The target was a NifU C-terminal domain-containing protein of the NIF system for FeS cluster assembly: MTIRNVIEKAIEEYNKYRAPEVEASLVYIGDQEFKVKFSGSFCYTCGFYDYFDDLKIELEDLGLKIEIKEIEEIPEGAIVTFTVKR

The starting design was a 94-residue minibinder: MKYRVTVLKSGPQKGDKPVLIAERIFENLEESKEYVEKVLFDIIKEIKELELGAITSIEIKKYPGHQGRMKLFSKYFPDGIPKYQFRWRIKKIN

This is the structural model for those sequences.
């Protein structure tokens, strides 16, 4: 089970319970970070940042050490950079 | 085996930090679930009274891992945009 597979599985579960309000897609994966695009109607609500934290929690429950490094707002939502610690 | 319940209230504006409004540790999962239900019920009651009948609907979503989200909608807000949003989580701890 690769770190990429863990991230992809977490995103699949995330979307299963939250789409179409918010949909997450993997944009980039590197050695110590990955970027996820979040899009949907959630970007007009109070609690905007809570949706990124939801994915962090899912990944932590799968055993990864995750921090949110950067949030880039875009018209349809955000591109969020997460860091992975060993 | 212990379980920590946390309930967070989303800030009123996009980008506001959430506020921790309830946190409690229980010895078993069932008590933790009962506490979540109690907290949510109290929140609903308080907000319905505060809003003087303006709350039109309440949405509760449960996610895997004993967590979830509650939204309360107001007739004075655009459709699909909640006036209040809450998250809870029951996390197993040592």
């Amino acid at each position: 089970m690769t770190i990429r597979n863990v991230i992809e599985k977490a995103i699949e579960e995330y979307n299963k319970y939250r789409a179409p309000e918010v949909e997450a897609s993997l944009v980039y994966i590197g050695d110590q970070e990955f970027k996820v695009k979040f899009s949907g109607s959630f970007c007009y609500t109070c609690g905007f940042y809570d949706y990124f934290d939801d994915l962090k929690i899912e990944l932590e429950d799968l055993g990864l050490k995750i921090e949110i490094k950067e949030i880039e707002e875009i018209p349809e939502g955000a591109i969020v950079t997460f860091t992975v610690k060993r | 085996m212990k379980y920590r319940v946390t309930v967070l209230k989303s800030g009123p504006q996009k980008g506001d930090k959430p506020v921790l409004i309830a946190e409690r540790i229980f010895e078993n999962l069932e008590e933790s679930k009962e506490y979540v239900e109690k907290v949510l019920f109290d929140i609903i009651k308080e907000i319905k009274e505060l809003e003087l009948g303006a709350i039109t609907s309440i949405e509760i979503k449960k996610y895997p891992g004993h967590q979830g989200r509650m939204k309360l909608f107001s007739k004075y807000f655009p459709d699909g945009i909640p006036k209040y949003q809450f998250r809870w989580r029951i996390k197993k701890i040592n």

The site centred on a target loop, Thr45 to Gly47, and the helical surface beside it. There the target offered aromatic rings (Tyr17, Phe48, Tyr49, Tyr51) and an acidic stretch from Asp50 to Asp61, with Arg18, Glu21 and Glu73 adding further charges. The binder faced this surface with its strands and loops. All structures and outcomes described here were computed, and none was measured experimentally. Each variant was made from the working design, meaning the best so far, and was carried forward only if it improved on it.

The first variant combined Pro64→Ala and Arg87→Tyr. The loop proline had rested on target Tyr17, while the arginine, on strand 5, had hydrogen-bonded to the backbone of target Asp50 and formed salt bridges with Asp53 and Asp54. The variant underperformed in silico. No reliable binding pose emerged, and although losing a positive charge near those acids may have hurt, the two mutations could not be separated.

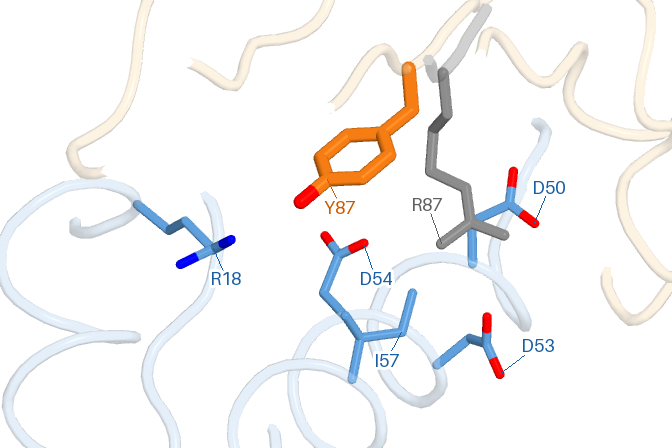
Arg87→Tyr near target Asp50, Asp53 and Asp54, with the old side chain gray, the new one orange and target residues blue. Here and below, any dashes link polar atoms that lie close in one sampled model; the discussion ignores those that don't recur across predictions.

Lys14→Gly came with Lys71→Tyr. From its loop, binder Lys14 had reached the target's Cys43 backbone, Phe48 ring and Glu73 carboxylate; Lys71, on strand 4, had engaged target Glu21 and Tyr51. This pair underperformed, and the binder could not be placed with confidence. Each mutation removed the partner of a target glutamate, a plausible cause.

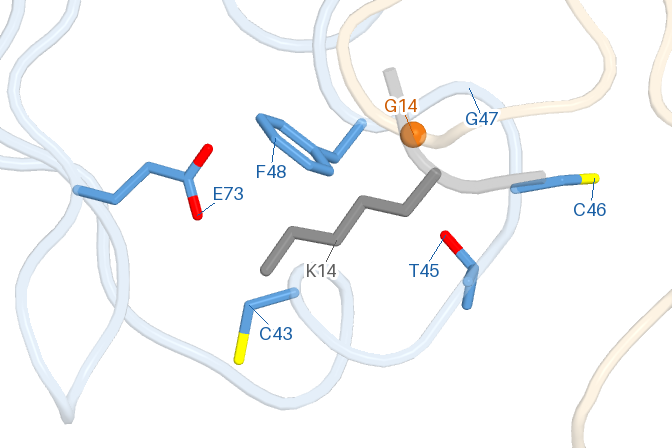
Lys14→Gly beside target Cys43, Phe48 and Glu73.

On strand 3, Lys61→Asn replaced a lysine that had formed a salt bridge with target Glu21. In silico, the variant roughly matched the working design, which was kept. The asparagine found no lasting partner, while binder Arg89 gained a bridge to target Glu60. The original bridge appeared dispensable, perhaps because binder Lys71 also served that glutamate.

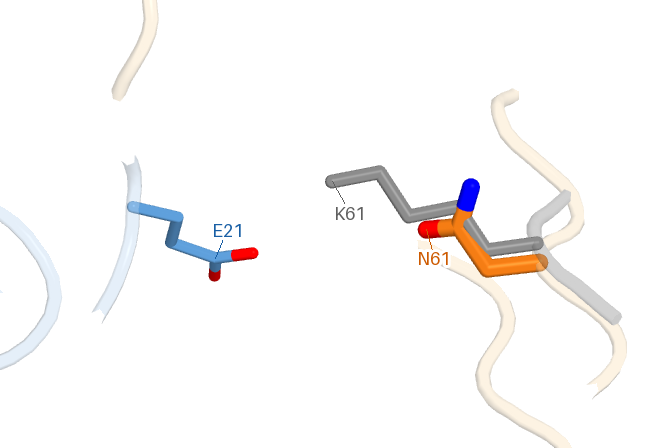
Lys61→Asn near target Glu21.

Next came Tyr63→Leu on strand 3 and Gln85→Ala on strand 5. The tyrosine had lain against target Tyr17 and Arg18, and the glutamine had hydrogen-bonded to target Tyr51 and the Cys46 backbone. The result underperformed, with no dependable pose. Loss of the broad ring, the polar amide or both may have been responsible.

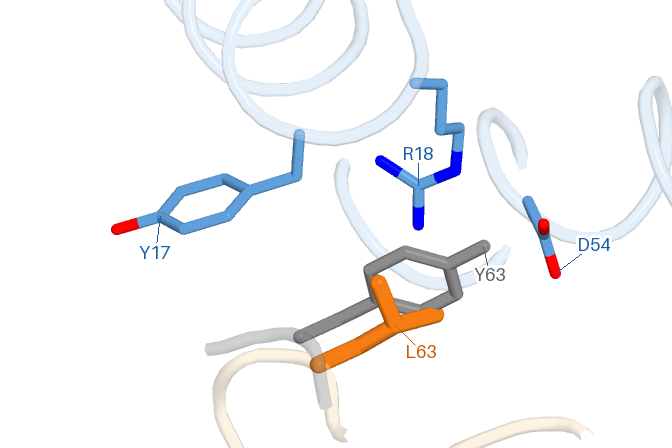
Tyr63→Leu beside target Tyr17 and Arg18.

Gln85→Val changed the same hydrogen-bonding glutamine, this time alongside Arg89→Pro, further along strand 5, where the arginine had touched target Ile57 and paired with Asp61. This variant underperformed by a wide margin in silico, and its placement was uncertain. Proline lacks the backbone NH used in strand pairing, so a disturbed sheet may have compounded the loss of side-chain contacts.

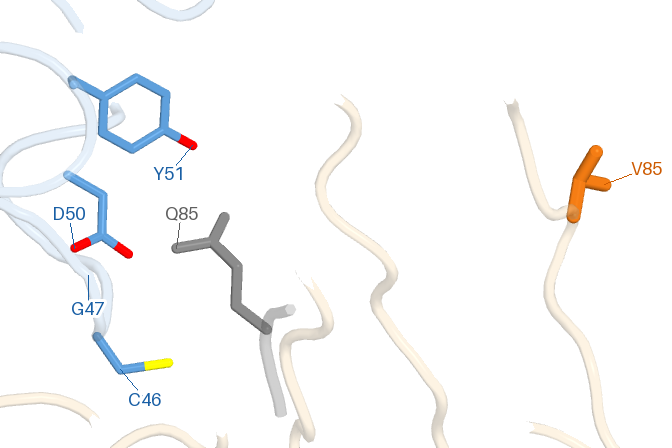
Gln85→Val, laid onto the earlier design's pose, near target Cys46, Asp50 and Tyr51.

Glu59→Gln altered a strand 3 residue with no stable target contact, and the accompanying Arg87→Ser replaced the partner of target Asp50, Asp53 and Asp54. Together they underperformed. No trustworthy complex was predicted; serine may have been too short to serve these acids, though an effect at binder position 59 could not be excluded.

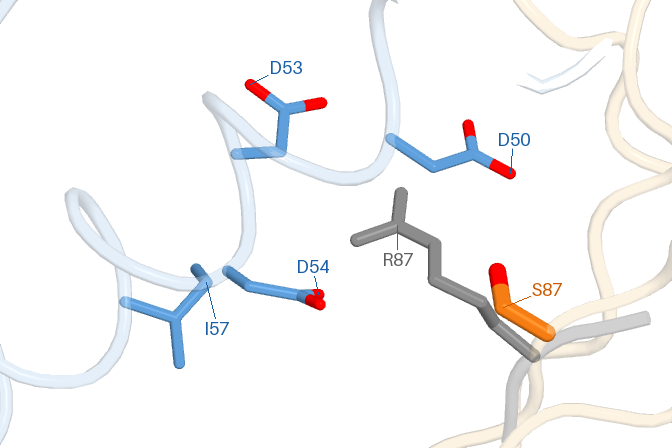
Arg87→Ser facing target Asp50, Asp53 and Asp54.

Pro64→Leu exchanged the loop residue lying on target Tyr17. Performance in silico was essentially unchanged, and the mutation was not adopted. Leucine leaned on target Glu13 instead, and binder Arg89 picked up target Glu60. Another nonpolar side chain could apparently stand in for the proline.

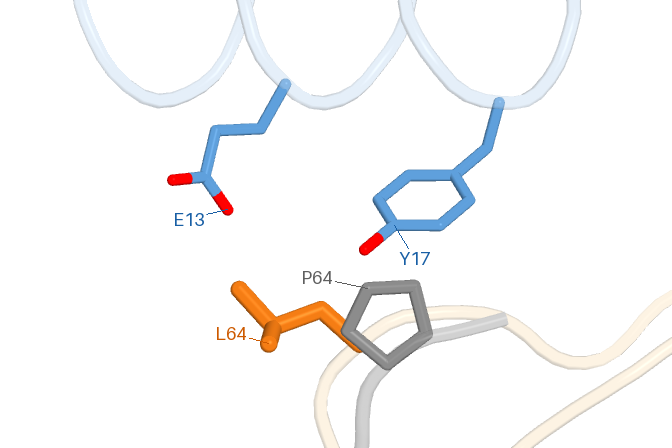
Pro64→Leu near target Glu13 and Tyr17.

Gln67→Arg, on strand 4, was paired with Arg87→Asn. The glutamine had only grazed target Ile57, whereas the old arginine had engaged target Asp50, Asp53 and Asp54. The variant outperformed the starting design in silico and became the working design. Binder Arg67 bridged to target Asp54 and Glu58 and lay against Ile57, despite the nearby positive charge of target Arg18. Binder Asn87 hydrogen-bonded to target Asp50, as did Gln85, which let go of target Tyr51. The acidic helix thus kept an arginine partner, perhaps a better placed one, but neither mutation could be credited alone.

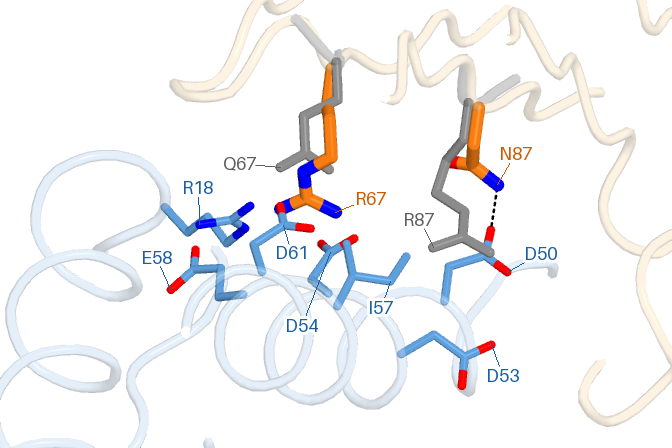
Arg87→Asn and Gln67→Arg along target Asp50, Asp54, Ile57 and Glu58.

Arg67→Lys then changed the new partner of target Asp54, Ile57 and Glu58. The two designs came out about level, so arginine stayed. Lysine kept target Ile57 but paired with Asp61, and binder Lys17 and Pro18 settled against target Tyr49. Either long, positive side chain seemed to suit a helix offering several carboxylates.

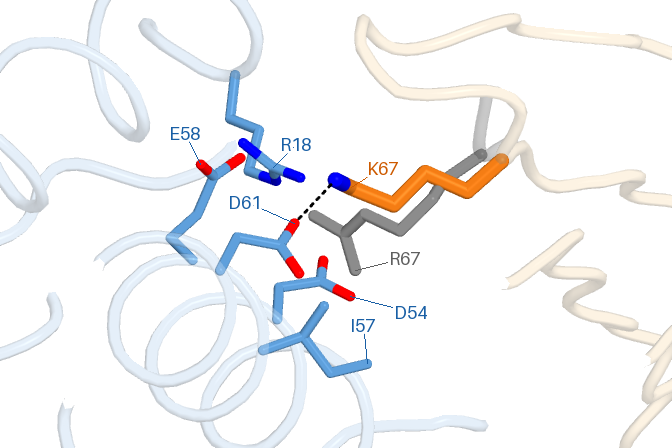
Arg67→Lys near target Asp54, Ile57, Glu58 and Asp61.

Gly15→Met and Gln85→His replaced a loop glycine that had brushed target Cys46 and Tyr49 and the glutamine now bonded to target Asp50. In silico, the combination underperformed. Methionine reached target Phe48 and Tyr49, while histidine contacted target Cys46, Gly47 and Tyr51 but made no bond to Asp50. Binder Arg67 shifted from target Asp54 to Asp61, and binder Arg89 lost its bridge there. The added packing probably did not repay the disturbed polar network.

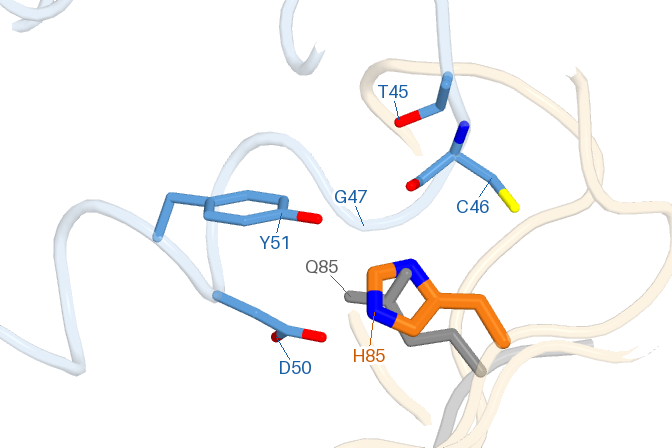
Gln85→His among target Cys46, Gly47, Asp50 and Tyr51.

Two strand 3 neighbours changed in Lys62→Leu and Tyr63→Ile. Only the tyrosine had made steady contact, with target Tyr17 and Arg18. The variant underperformed the working design. Isoleucine scarcely reached target Arg18; elsewhere, binder Lys61 and Ile81 lost contacts while Lys17 gained one. As with the earlier leucine, an aliphatic group seemed a poor substitute for the ring, though neither was tested alone.

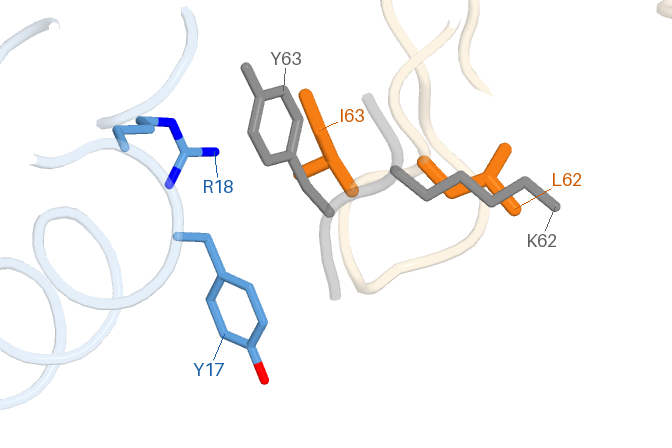
Tyr63→Ile and Lys62→Leu near target Tyr17 and Arg18.

Gln85→Tyr, made on its own, replaced the amide bonded to target Asp50. It underperformed in silico. The ring spread over target Cys46, Gly47, Asp50 and Tyr51 and hydrogen-bonded to Tyr51, but not to Asp50. This spot apparently favored a slim polar group over broader contact.

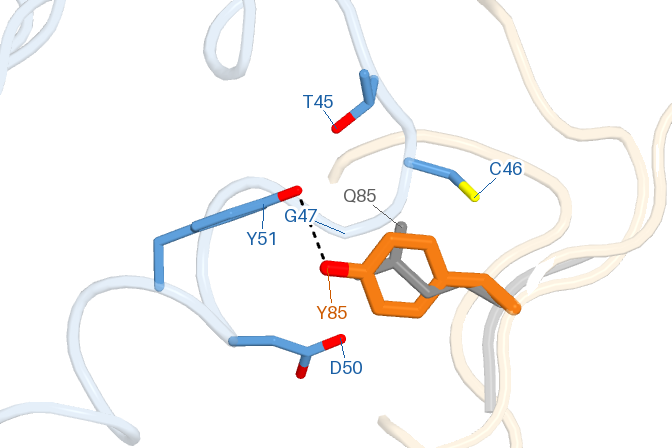
Gln85→Tyr among target Cys46, Gly47, Asp50 and Tyr51.

Lys61→Arg and Lys71→Glu changed both lysines paired with target Glu21; Lys71 had also bonded to target Tyr51. The double mutant underperformed. Arginine preserved its salt bridge, whereas binder Glu71 set a negative charge beside target Glu21, making repulsion the likelier explanation.

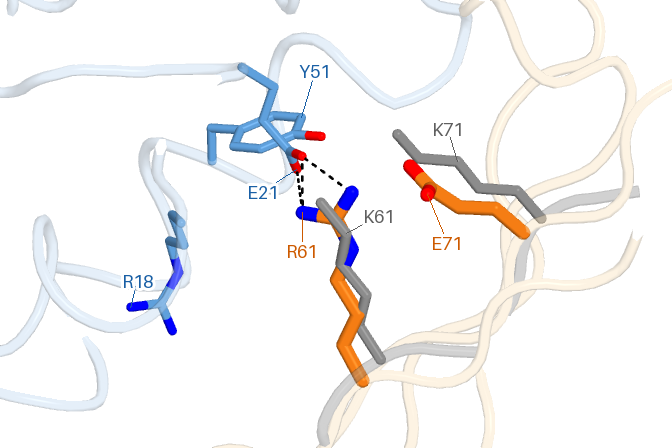
Lys61→Arg and Lys71→Glu near target Arg18, Glu21 and Tyr51.

Pro64→Ala returned, now with Arg69→Met on strand 4. The proline had touched target Tyr17, and the arginine had bridged to target Asp54. This variant underperformed heavily in silico and yielded no credible pose. Methionine offers length without charge, so the missing salt bridge was a reasonable suspect, but the alanine may also have contributed.

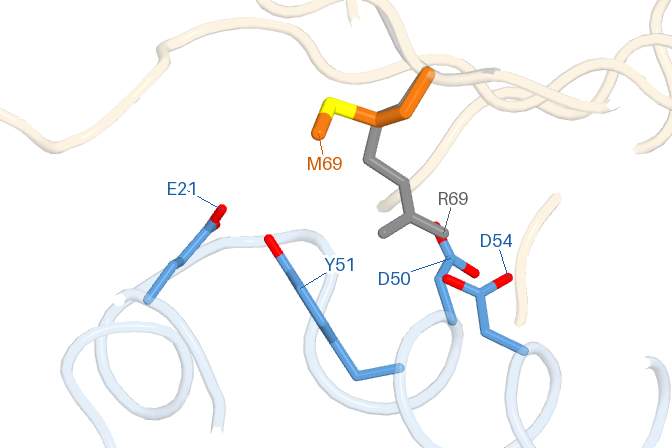
Arg69→Met near target Glu21, Asp50, Tyr51 and Asp54.

Pro82→Val altered a loop residue resting on target Thr45. It outperformed the working design in silico and was carried forward. Valine made a backbone hydrogen bond to target Thr45 and nestled against Cys46. Binder Lys14 and Ile81 gained packing with target Cys43 and Thr45, respectively, and binder Gln85 regained its bond to target Tyr51. Replacing proline frees a backbone NH, which probably helped the two loops fit together.

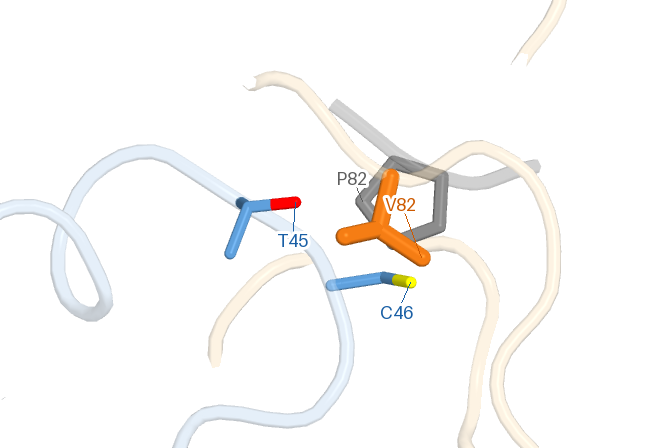
Pro82→Val beside target Thr45 and Cys46.

With Pro64→Asp, the residue over target Tyr17 changed again. The variant underperformed sharply. Aspartate held no steady contact, although binder Tyr63 gained a backbone hydrogen bond to target Tyr17. Since leucine had been tolerated, the likely trouble was a carboxylate placed near an aromatic ring and target Glu13.

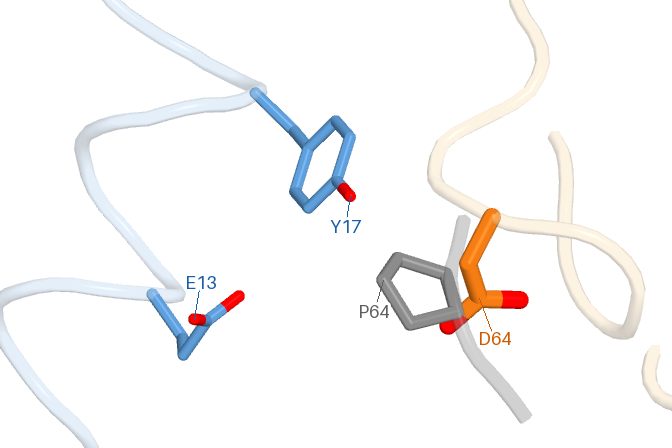
Pro64→Asp near target Glu13 and Tyr17.

Gly11→Ile and Lys14→Trp were both loop mutations. The glycine had skimmed target Cys46, and the lysine had held target Cys43, Phe48 and Glu73. In silico the pair underperformed severely, leaving the binding arrangement unresolved. Crowding, reduced loop flexibility or the lost charge could each have played a part.

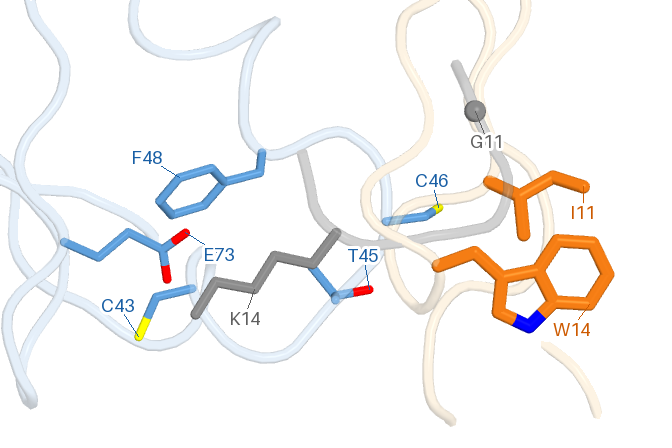
Lys14→Trp and Gly11→Ile, laid onto the earlier design's pose, near target Cys43, Cys46, Phe48 and Glu73.

Ile47→Val, in the binder's first helix, accompanied Lys61→Leu. The isoleucine had no regular target partner, and the lysine by then hydrogen-bonded to the backbone of target Tyr17. The variant outperformed the working design in silico, and both mutations were kept. Neither new residue touched the target consistently, though binder Asn87 gained packing against target Asp50. The contacts did not readily explain the gain.

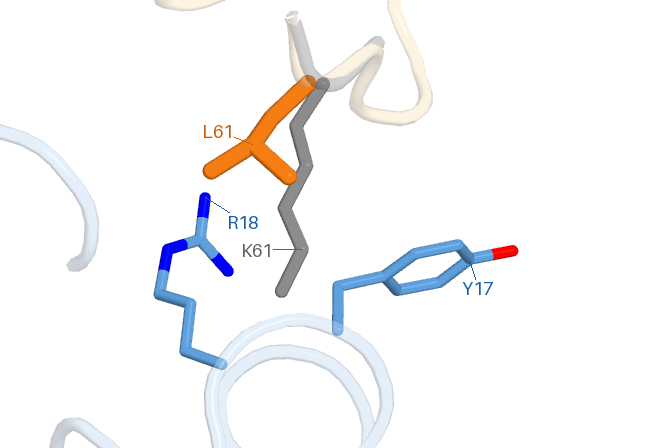
Lys61→Leu near target Tyr17 and Arg18.

The best design overall carried Ile47→Val, Lys61→Leu, Gln67→Arg, Pro82→Val and Arg87→Asn. It far outperformed the starting design in silico, and its interface was predicted with confidence.

Its sequence was: MKYRVTVLKSGPQKGDKPVLIAERIFENLEESKEYVEKVLFDIIKEVKELELGAITSIEILKYPGHRGRMKLFSKYFPDGIVKYQFNWRIKKIN

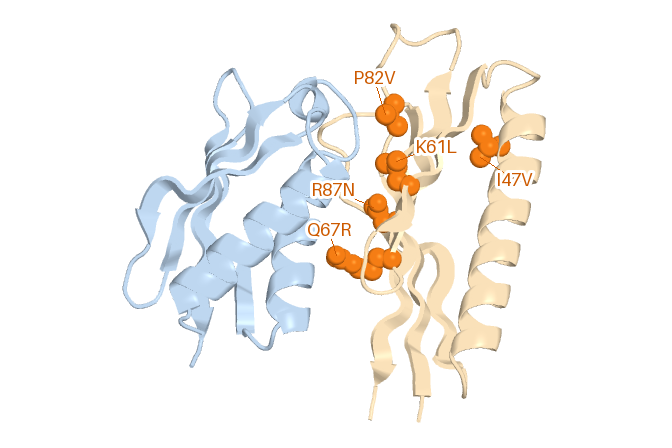
The final complex, with the target pale blue, the binder pale orange and side chains that differ from the start as orange spheres.

The predictions favored a binder that met the target's acids with long, positive side chains: Arg67 (or lysine), Arg69 and Arg89 along the acidic helix, Lys71 at target Glu21, and Lys14 at target Glu73. Around target Asp50 they favored neutral hydrogen-bonding groups, supplied by binder Ser10, Gln85 and Asn87. Packing came from an aromatic ring at binder position 63 and a nonpolar residue at 64, near target Tyr17, and from binder Ile81 and Val82 on the target loop, where the valine also offered its backbone. Binder position 61 needed no charge.

The clearest things to avoid were an acid at binder position 64 and a bulky ring at 85. Paired mutations also argued, less directly, against an acid at 71, proline in strand 5, and removal of the ring at 63 or the charges at 14 and 69. Overall, the predictions favored well-placed charges and hydrogen bonds over contact added for its own sake.